# Editing a nanobody against an XRE family transcriptional regulator

The target is an XRE family transcriptional regulator from Pseudomonadota, possibly one domain of it: MTGAEVLAARATLSLSAEELAGLVGVSGARTIYKWEHGDRAVPGPVAIIITALLESAAMREYFGVSLSVI

The starting design is a nanobody, numbered sequentially along the chain: QVQLVESGGGLVQAGGSLRLSCAASGRTEDIYAMGWFRQAPGKEREFVAAILSVGDITYYADSVKGRFTISRDNAKNTVYLQMNSLKPEDTAVYYCAAMSVTIKYRNPSDRYSYWGQGTQVTVSS

Every structure, contact and outcome described here is the output of a computer model; nothing has been measured.

## Trial 1: I57F

The first edit, I57F, is expected to hurt badly. Ile57 sits in the binder's second CDR loop, where it packs against the target's Leu54 and Glu55. With Phe in its place, the model no longer settles on a trustworthy way to dock the two proteins. Both side chains are hydrophobic, so the likelier problem is size: the bulkier aromatic ring may not fit where Ile did. The starting design remains the working design.

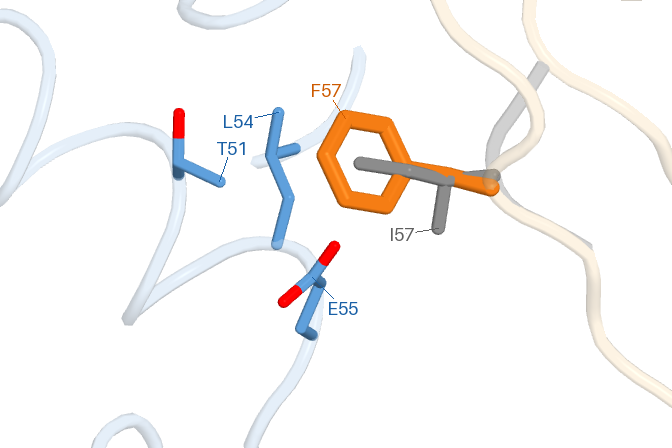
Close-up of I57F, with the variant laid onto the earlier design's pose: the old side chain is gray, the new one orange, and the target's Thr51, Leu54 and Glu55 blue. Only one of the repeated predictions is pictured each time, with dashes for its possible hydrogen bonds; the text counts only contacts that most of the models share.

## Trial 2: S53W

S53W, made on that same starting design, is also expected to hurt a great deal. Ser53 belongs to the same loop and only grazes the target's Ala8, so there is little contact to lose. Yet the Trp variant gives no docking the model trusts. The plausible reason is bulk: Trp is far larger than Ser, and a spot beside the target may have no room for it. The working design is unchanged.

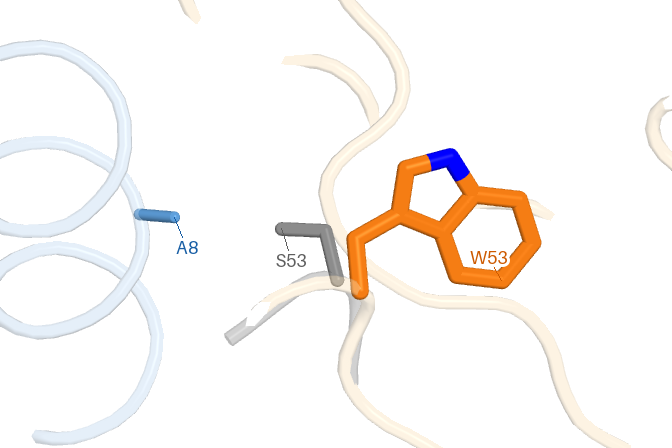
Close-up of S53W beside the target's Ala8, with the variant laid onto the earlier design's pose.

## Trial 3: L52Y

Next comes L52Y, and the prediction is again that it hurts badly. Leu52, also in the second CDR loop, packs on the target's Thr12 and Val69. Tyr can make hydrophobic contact too, but it is larger and carries a polar hydroxyl, and either feature could be unwelcome here. The model finds no dependable arrangement for the variant, so we can't say which contacts Tyr52 would make. We keep the working design as it is.

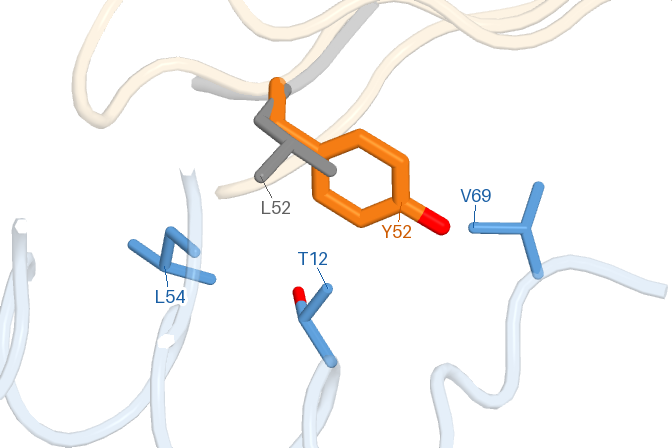
Close-up of L52Y, with the target's Thr12, Leu54 and Val69 drawn.

## Trial 4: Y59D

Y59D is expected to do serious harm. Look at what Tyr59 does before the edit: its side chain hydrogen-bonds to the backbone of the target's Leu54, and it packs on Leu67, Val69 and Ile70 near the target's C-terminal end. Asp is small and negatively charged, a poor substitute for an aromatic ring among hydrophobic residues. That is probably why the predicted docking falls apart. The edit is not carried forward.

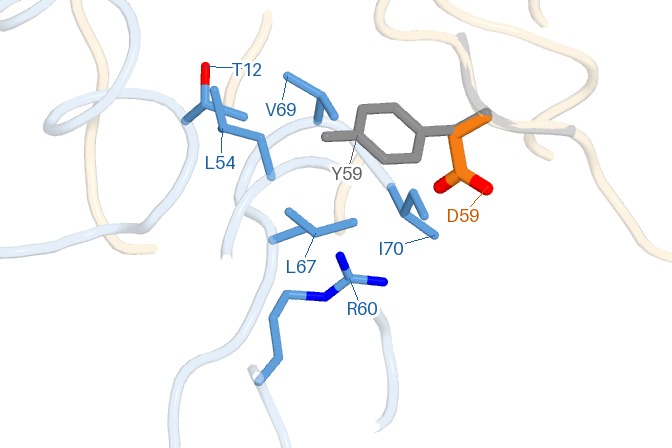
Close-up of Y59D, with the variant laid onto the earlier design's pose; the target residues drawn include Leu54, Leu67, Val69 and Ile70.

## Trial 5: Y112N

Now we move to the third CDR loop with Y112N, which is expected to hurt badly as well. Tyr112 packs on the target's Val69, and its side chain hydrogen-bonds to that residue's backbone. Asn is polar and could in principle form hydrogen bonds, but it has no aromatic ring to cover a Val. Losing that hydrophobic surface may be what matters, since the model can't place the variant with any assurance. The working design stays put.

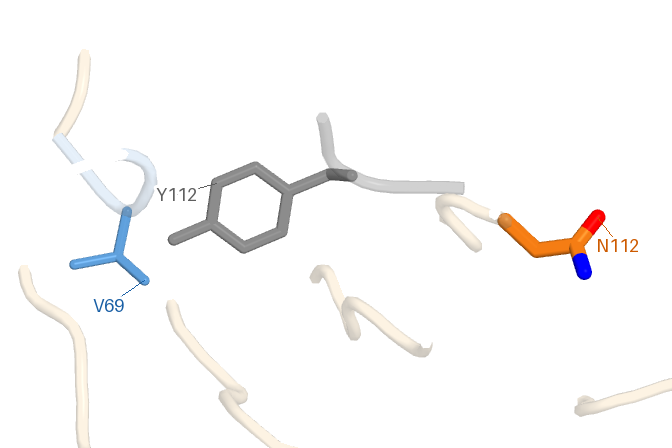
Close-up of Y112N at the target's Val69, with the variant laid onto the earlier design's pose.

## Trial 6: D110Q

D110Q sits nearby in the same loop, and it too is expected to hurt by a wide margin. Here the contacts are not much help. Asp110 makes only a marginal contact with the target's Ser68, and the Gln variant yields no reliable docking to compare it with. The edit removes a negative charge and lengthens the side chain, but nothing in the contacts shows why that should cost so much. We leave it unexplained and go on with the same working design.

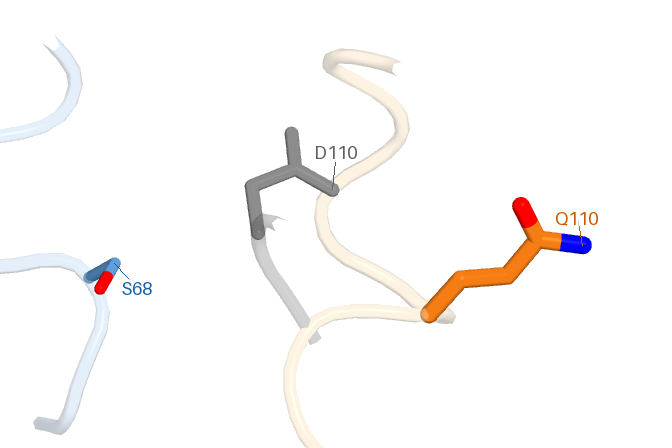
Close-up of D110Q near the target's Ser68, with the variant laid onto the earlier design's pose.

## Trial 7: V101E

V101E is expected to hurt severely. Val101, in the third CDR loop, packs on the target's Leu7. The edit replaces a compact hydrophobic side chain with a longer, negatively charged one. A charge pressed against Leu has nothing to pair with there, which is a reasonable explanation for the model losing its grip on the docking. The starting design is still the one to build on.

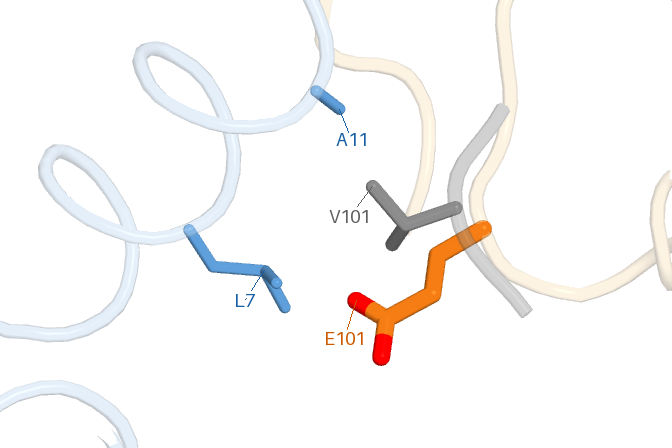
Close-up of V101E, with the target's Leu7 and Ala11 drawn.

## Trial 8: G55K

G55K is expected to help. Gly55, in the second CDR loop, has no side chain and makes no steady contact with the target. Lys55 packs on the target's Thr51 and forms a salt bridge with the target's Glu55. The opposite charges offer a simple reason for the gain. Elsewhere, the binder's Tyr105 picks up a backbone hydrogen bond to the target's Arg10. The working design now carries G55K, and the trials that follow start from it.

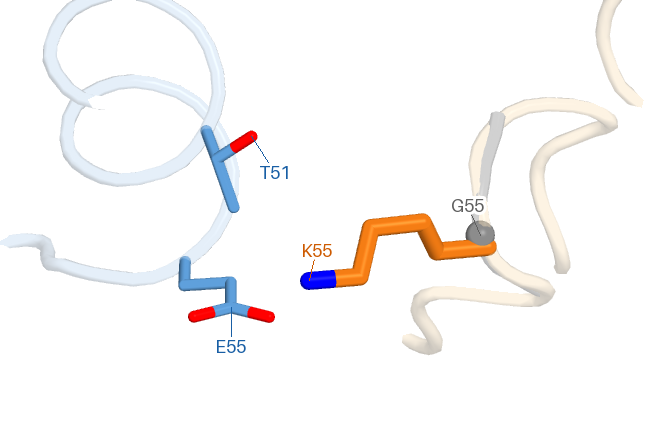
Close-up of G55K, with the target's Thr51 and Glu55 drawn.

## Trial 9: R106Y

R106Y, tried on the G55K design, is expected to hurt, though the model can still dock it. Arg106 is in the third CDR loop and packs on the target's Tyr33; Tyr106 packs on that same residue. So the direct contact survives, while the positive charge is gone. Next door, the binder's Tyr105 loses its packing on the target's Leu7 and its backbone hydrogen bond to Arg10. Those losses may contribute to the damage, but hold that thought for a later trial. G55K alone remains the working design.

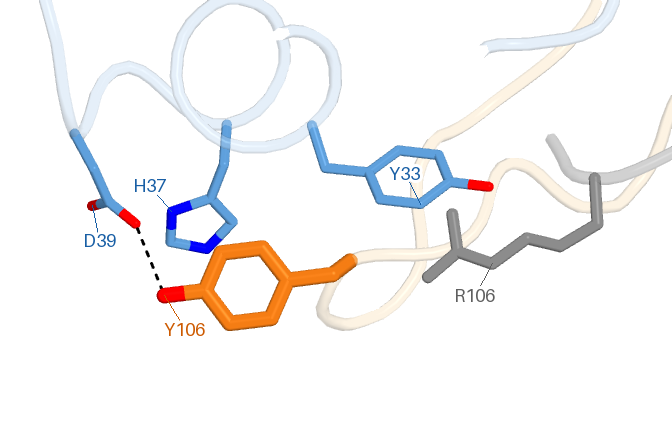
Close-up of R106Y, with the old binder laid onto the new pose and the target's Tyr33, His37 and Asp39 drawn.

## Trial 10: Y32D

Y32D is expected to hurt badly. Tyr32 is the first CDR loop's contribution, packing on the target's Ala8, Ala11 and Thr12. Asp offers much less surface and brings a negative charge to a largely nonpolar patch. That mismatch probably accounts for the loss of any docking the model can stand behind. The edit is dropped.

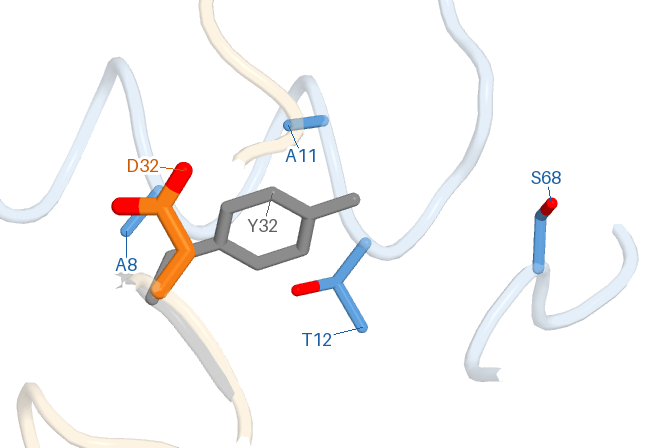
Close-up of Y32D, with the variant laid onto the earlier design's pose and the target's Ala8, Ala11, Thr12 and Ser68 drawn.

## Trial 11: I103T

I103T is expected to make no real difference. Ile103, in the third CDR loop, packs on the target's His37, and the smaller, more polar Thr holds no steady contact at all. The contact with His37 may simply be worth little. Notice also that Tyr105 again loses its packing on Leu7 and its backbone hydrogen bond to Arg10, just as it does with R106Y. Here those losses come with no clear penalty, so they can't by themselves explain the harm in that earlier trial. With nothing gained, the working design keeps Ile103.

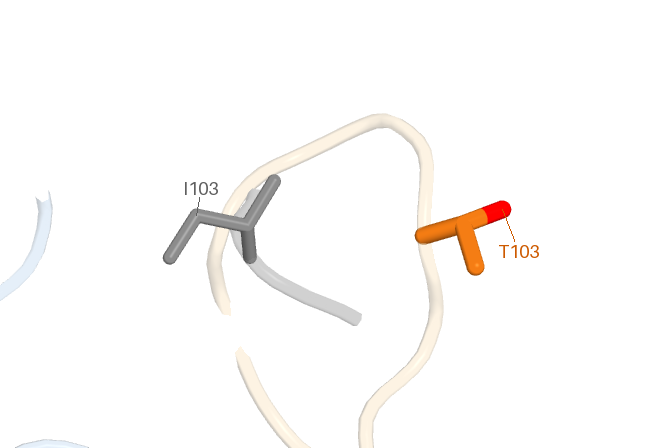
Close-up of I103T, with the old binder laid onto the new pose; no target residue is close enough to be drawn.

## Trial 12: M99Y

M99Y is expected to help. Met99 lies in the third CDR loop and packs on the target's Ile70; Tyr99 packs on Val69 instead. Contacts also appear around it: the binder's Ala33 now packs on the target's Val69, Leu52 on Leu54, and Val101 on Ala11. An aromatic ring suits this hydrophobic end of the target, and the improvement may come partly from the better packing of its neighbors. The working design now carries G55K/M99Y.

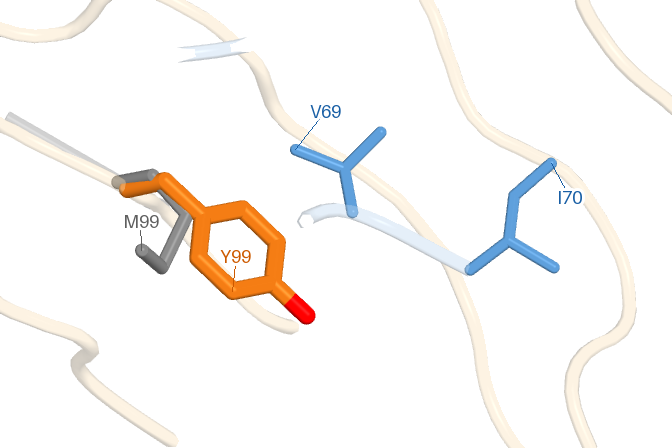
Close-up of M99Y, with the target's Val69 and Ile70 drawn.

## Trial 13: Y105D

Y105D, made on the G55K/M99Y design, is expected to hurt. In this design Tyr105 packs on the target's Leu7, Arg10 and Ala11, and its backbone hydrogen-bonds to Arg10. Asp105 makes only slight contact with Leu7. There is some compensation, as the binder's Arg106 gains a backbone hydrogen bond to Arg10 and Pro108 packs on Ser16, but Arg111 loses its hydrogen bond to Ser14. The likeliest cost is the broad aromatic surface, which a small charged residue can't replace. Tyr105 stays.

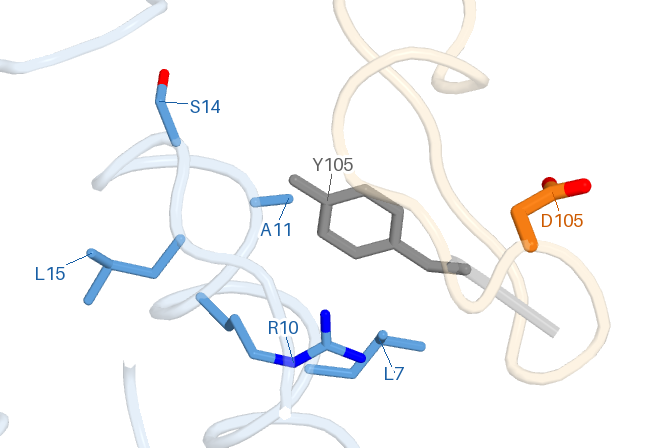
Close-up of Y105D, with the target's Leu7, Arg10, Ala11, Ser14 and Leu15 drawn.

## Trial 14: Y59V

Y59V returns to a position we have seen, and it is expected to hurt badly. Tyr59 now packs on the target's Leu54, Leu67 and Ile70, and its side chain still hydrogen-bonds to the backbone of Leu54. Val keeps the packing on Leu54 and Leu67 but loses the hydrogen bond and the contact with Ile70, and the binder docks differently. Unlike Asp, Val is hydrophobic, so greasiness alone seems insufficient here; the size and hydrogen bonding of Tyr probably matter too. The working design is unaltered.

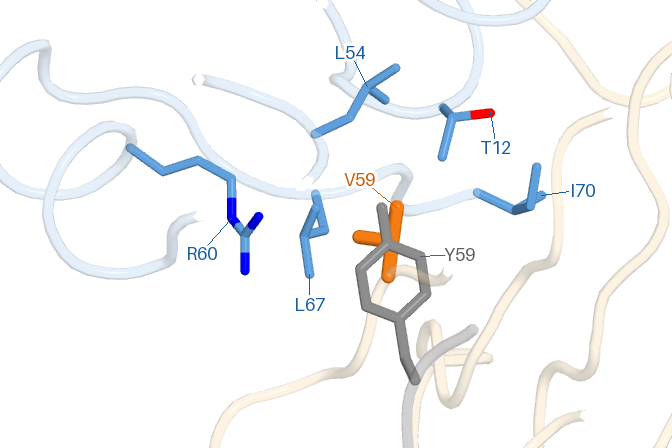
Close-up of Y59V, with the target's Thr12, Leu54, Arg60, Leu67 and Ile70 drawn.

## Trial 15: L52Y, on the G55K/M99Y design

L52Y gets another hearing in the changed background, and it is still expected to hurt badly. Leu52 now packs on the target's Thr12 and Leu54, rather than Thr12 and Val69. Even with these altered surroundings, Tyr leaves the model without a docking it can rely on. The same inference holds: the extra size, the added hydroxyl or both don't suit this spot. Leu52 is retained.

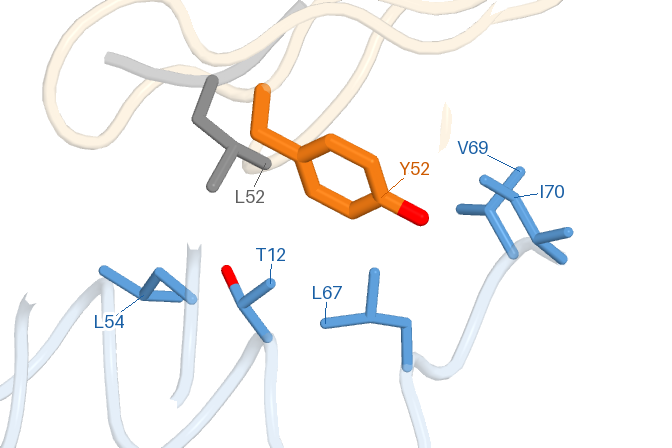
Close-up of L52Y in the later design, with the target's Thr12, Leu54, Leu67, Val69 and Ile70 drawn.

## Trial 16: Y105I

Y105I is expected to hurt badly. The residue being replaced is the same Tyr105 that packs on Leu7, Arg10 and Ala11. Ile is hydrophobic, so this edit avoids the charge that Asp introduces, yet the model finds no convincing docking. What Asp and Ile both lack is the aromatic ring, and that is the simplest reading of the two trials together. G55K/M99Y is still the working design.

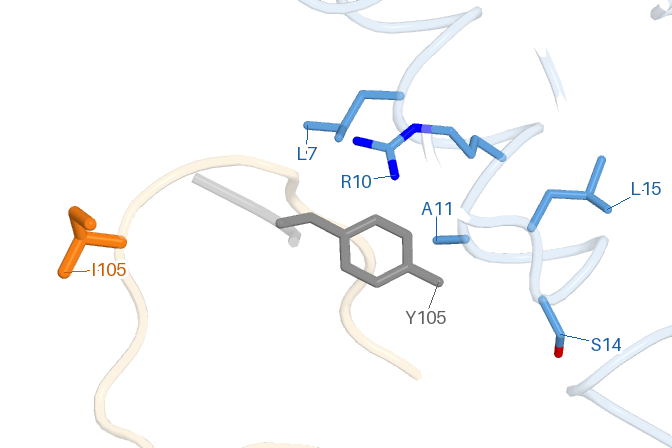
Close-up of Y105I, with the variant laid onto the earlier design's pose and the target's Leu7, Arg10, Ala11, Ser14 and Leu15 drawn.

## The final design

The best design of the series is therefore the starting nanobody with G55K/M99Y, predicted to be far better than where we began: QVQLVESGGGLVQAGGSLRLSCAASGRTEDIYAMGWFRQAPGKEREFVAAILSVKDITYYADSVKGRFTISRDNAKNTVYLQMNSLKPEDTAVYYCAAYSVTIKYRNPSDRYSYWGQGTQVTVSS

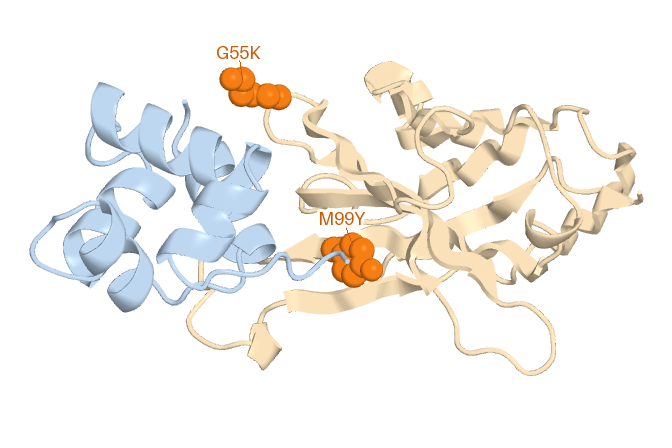
The whole final complex, with the target pale blue, the binder pale orange and the side chains that differ from the start shown as orange spheres.

## What this target wants from a binder

The predictions favor a binder that covers two neighboring hydrophobic areas of the target: the helical surface around Leu7, Ala8, Ala11 and Leu54, and the C-terminal stretch from Leu67 to Ile70.

Large aromatic side chains suit several places. Tyr at binder positions 32, 59 and 105 does best among the residues tried, and Asp is harmful at all three. Hydrophobicity alone isn't enough at 59, where Val fails, or at 105, where Ile fails. Tyr is also favored over Met at 99. At 112, Tyr is favored over Asn, though its contact with Val69 is absent from the final model, so the reason is less certain.

Bigger is not always better. Positions 52 and 57 favor Leu and Ile over larger aromatics, and Ser53 should not become Trp. Position 101 wants a compact hydrophobic residue such as Val, not a charged Glu.

Charge is useful where it has a partner. Lys55 is favored over Gly near the target's Glu55, although the final model retains only its packing on Thr51, so the salt bridge may not be constant. Arg106 is favored over Tyr, for reasons the contacts leave partly open. Asp110 is best left alone, without a clear explanation, while position 103 appears tolerant, at least of Thr.

In short, the predictions favor keeping the aromatic and compact hydrophobic contacts, adding charge only opposite a suitable partner, and avoiding acidic residues or excess bulk in the packed parts of the interface.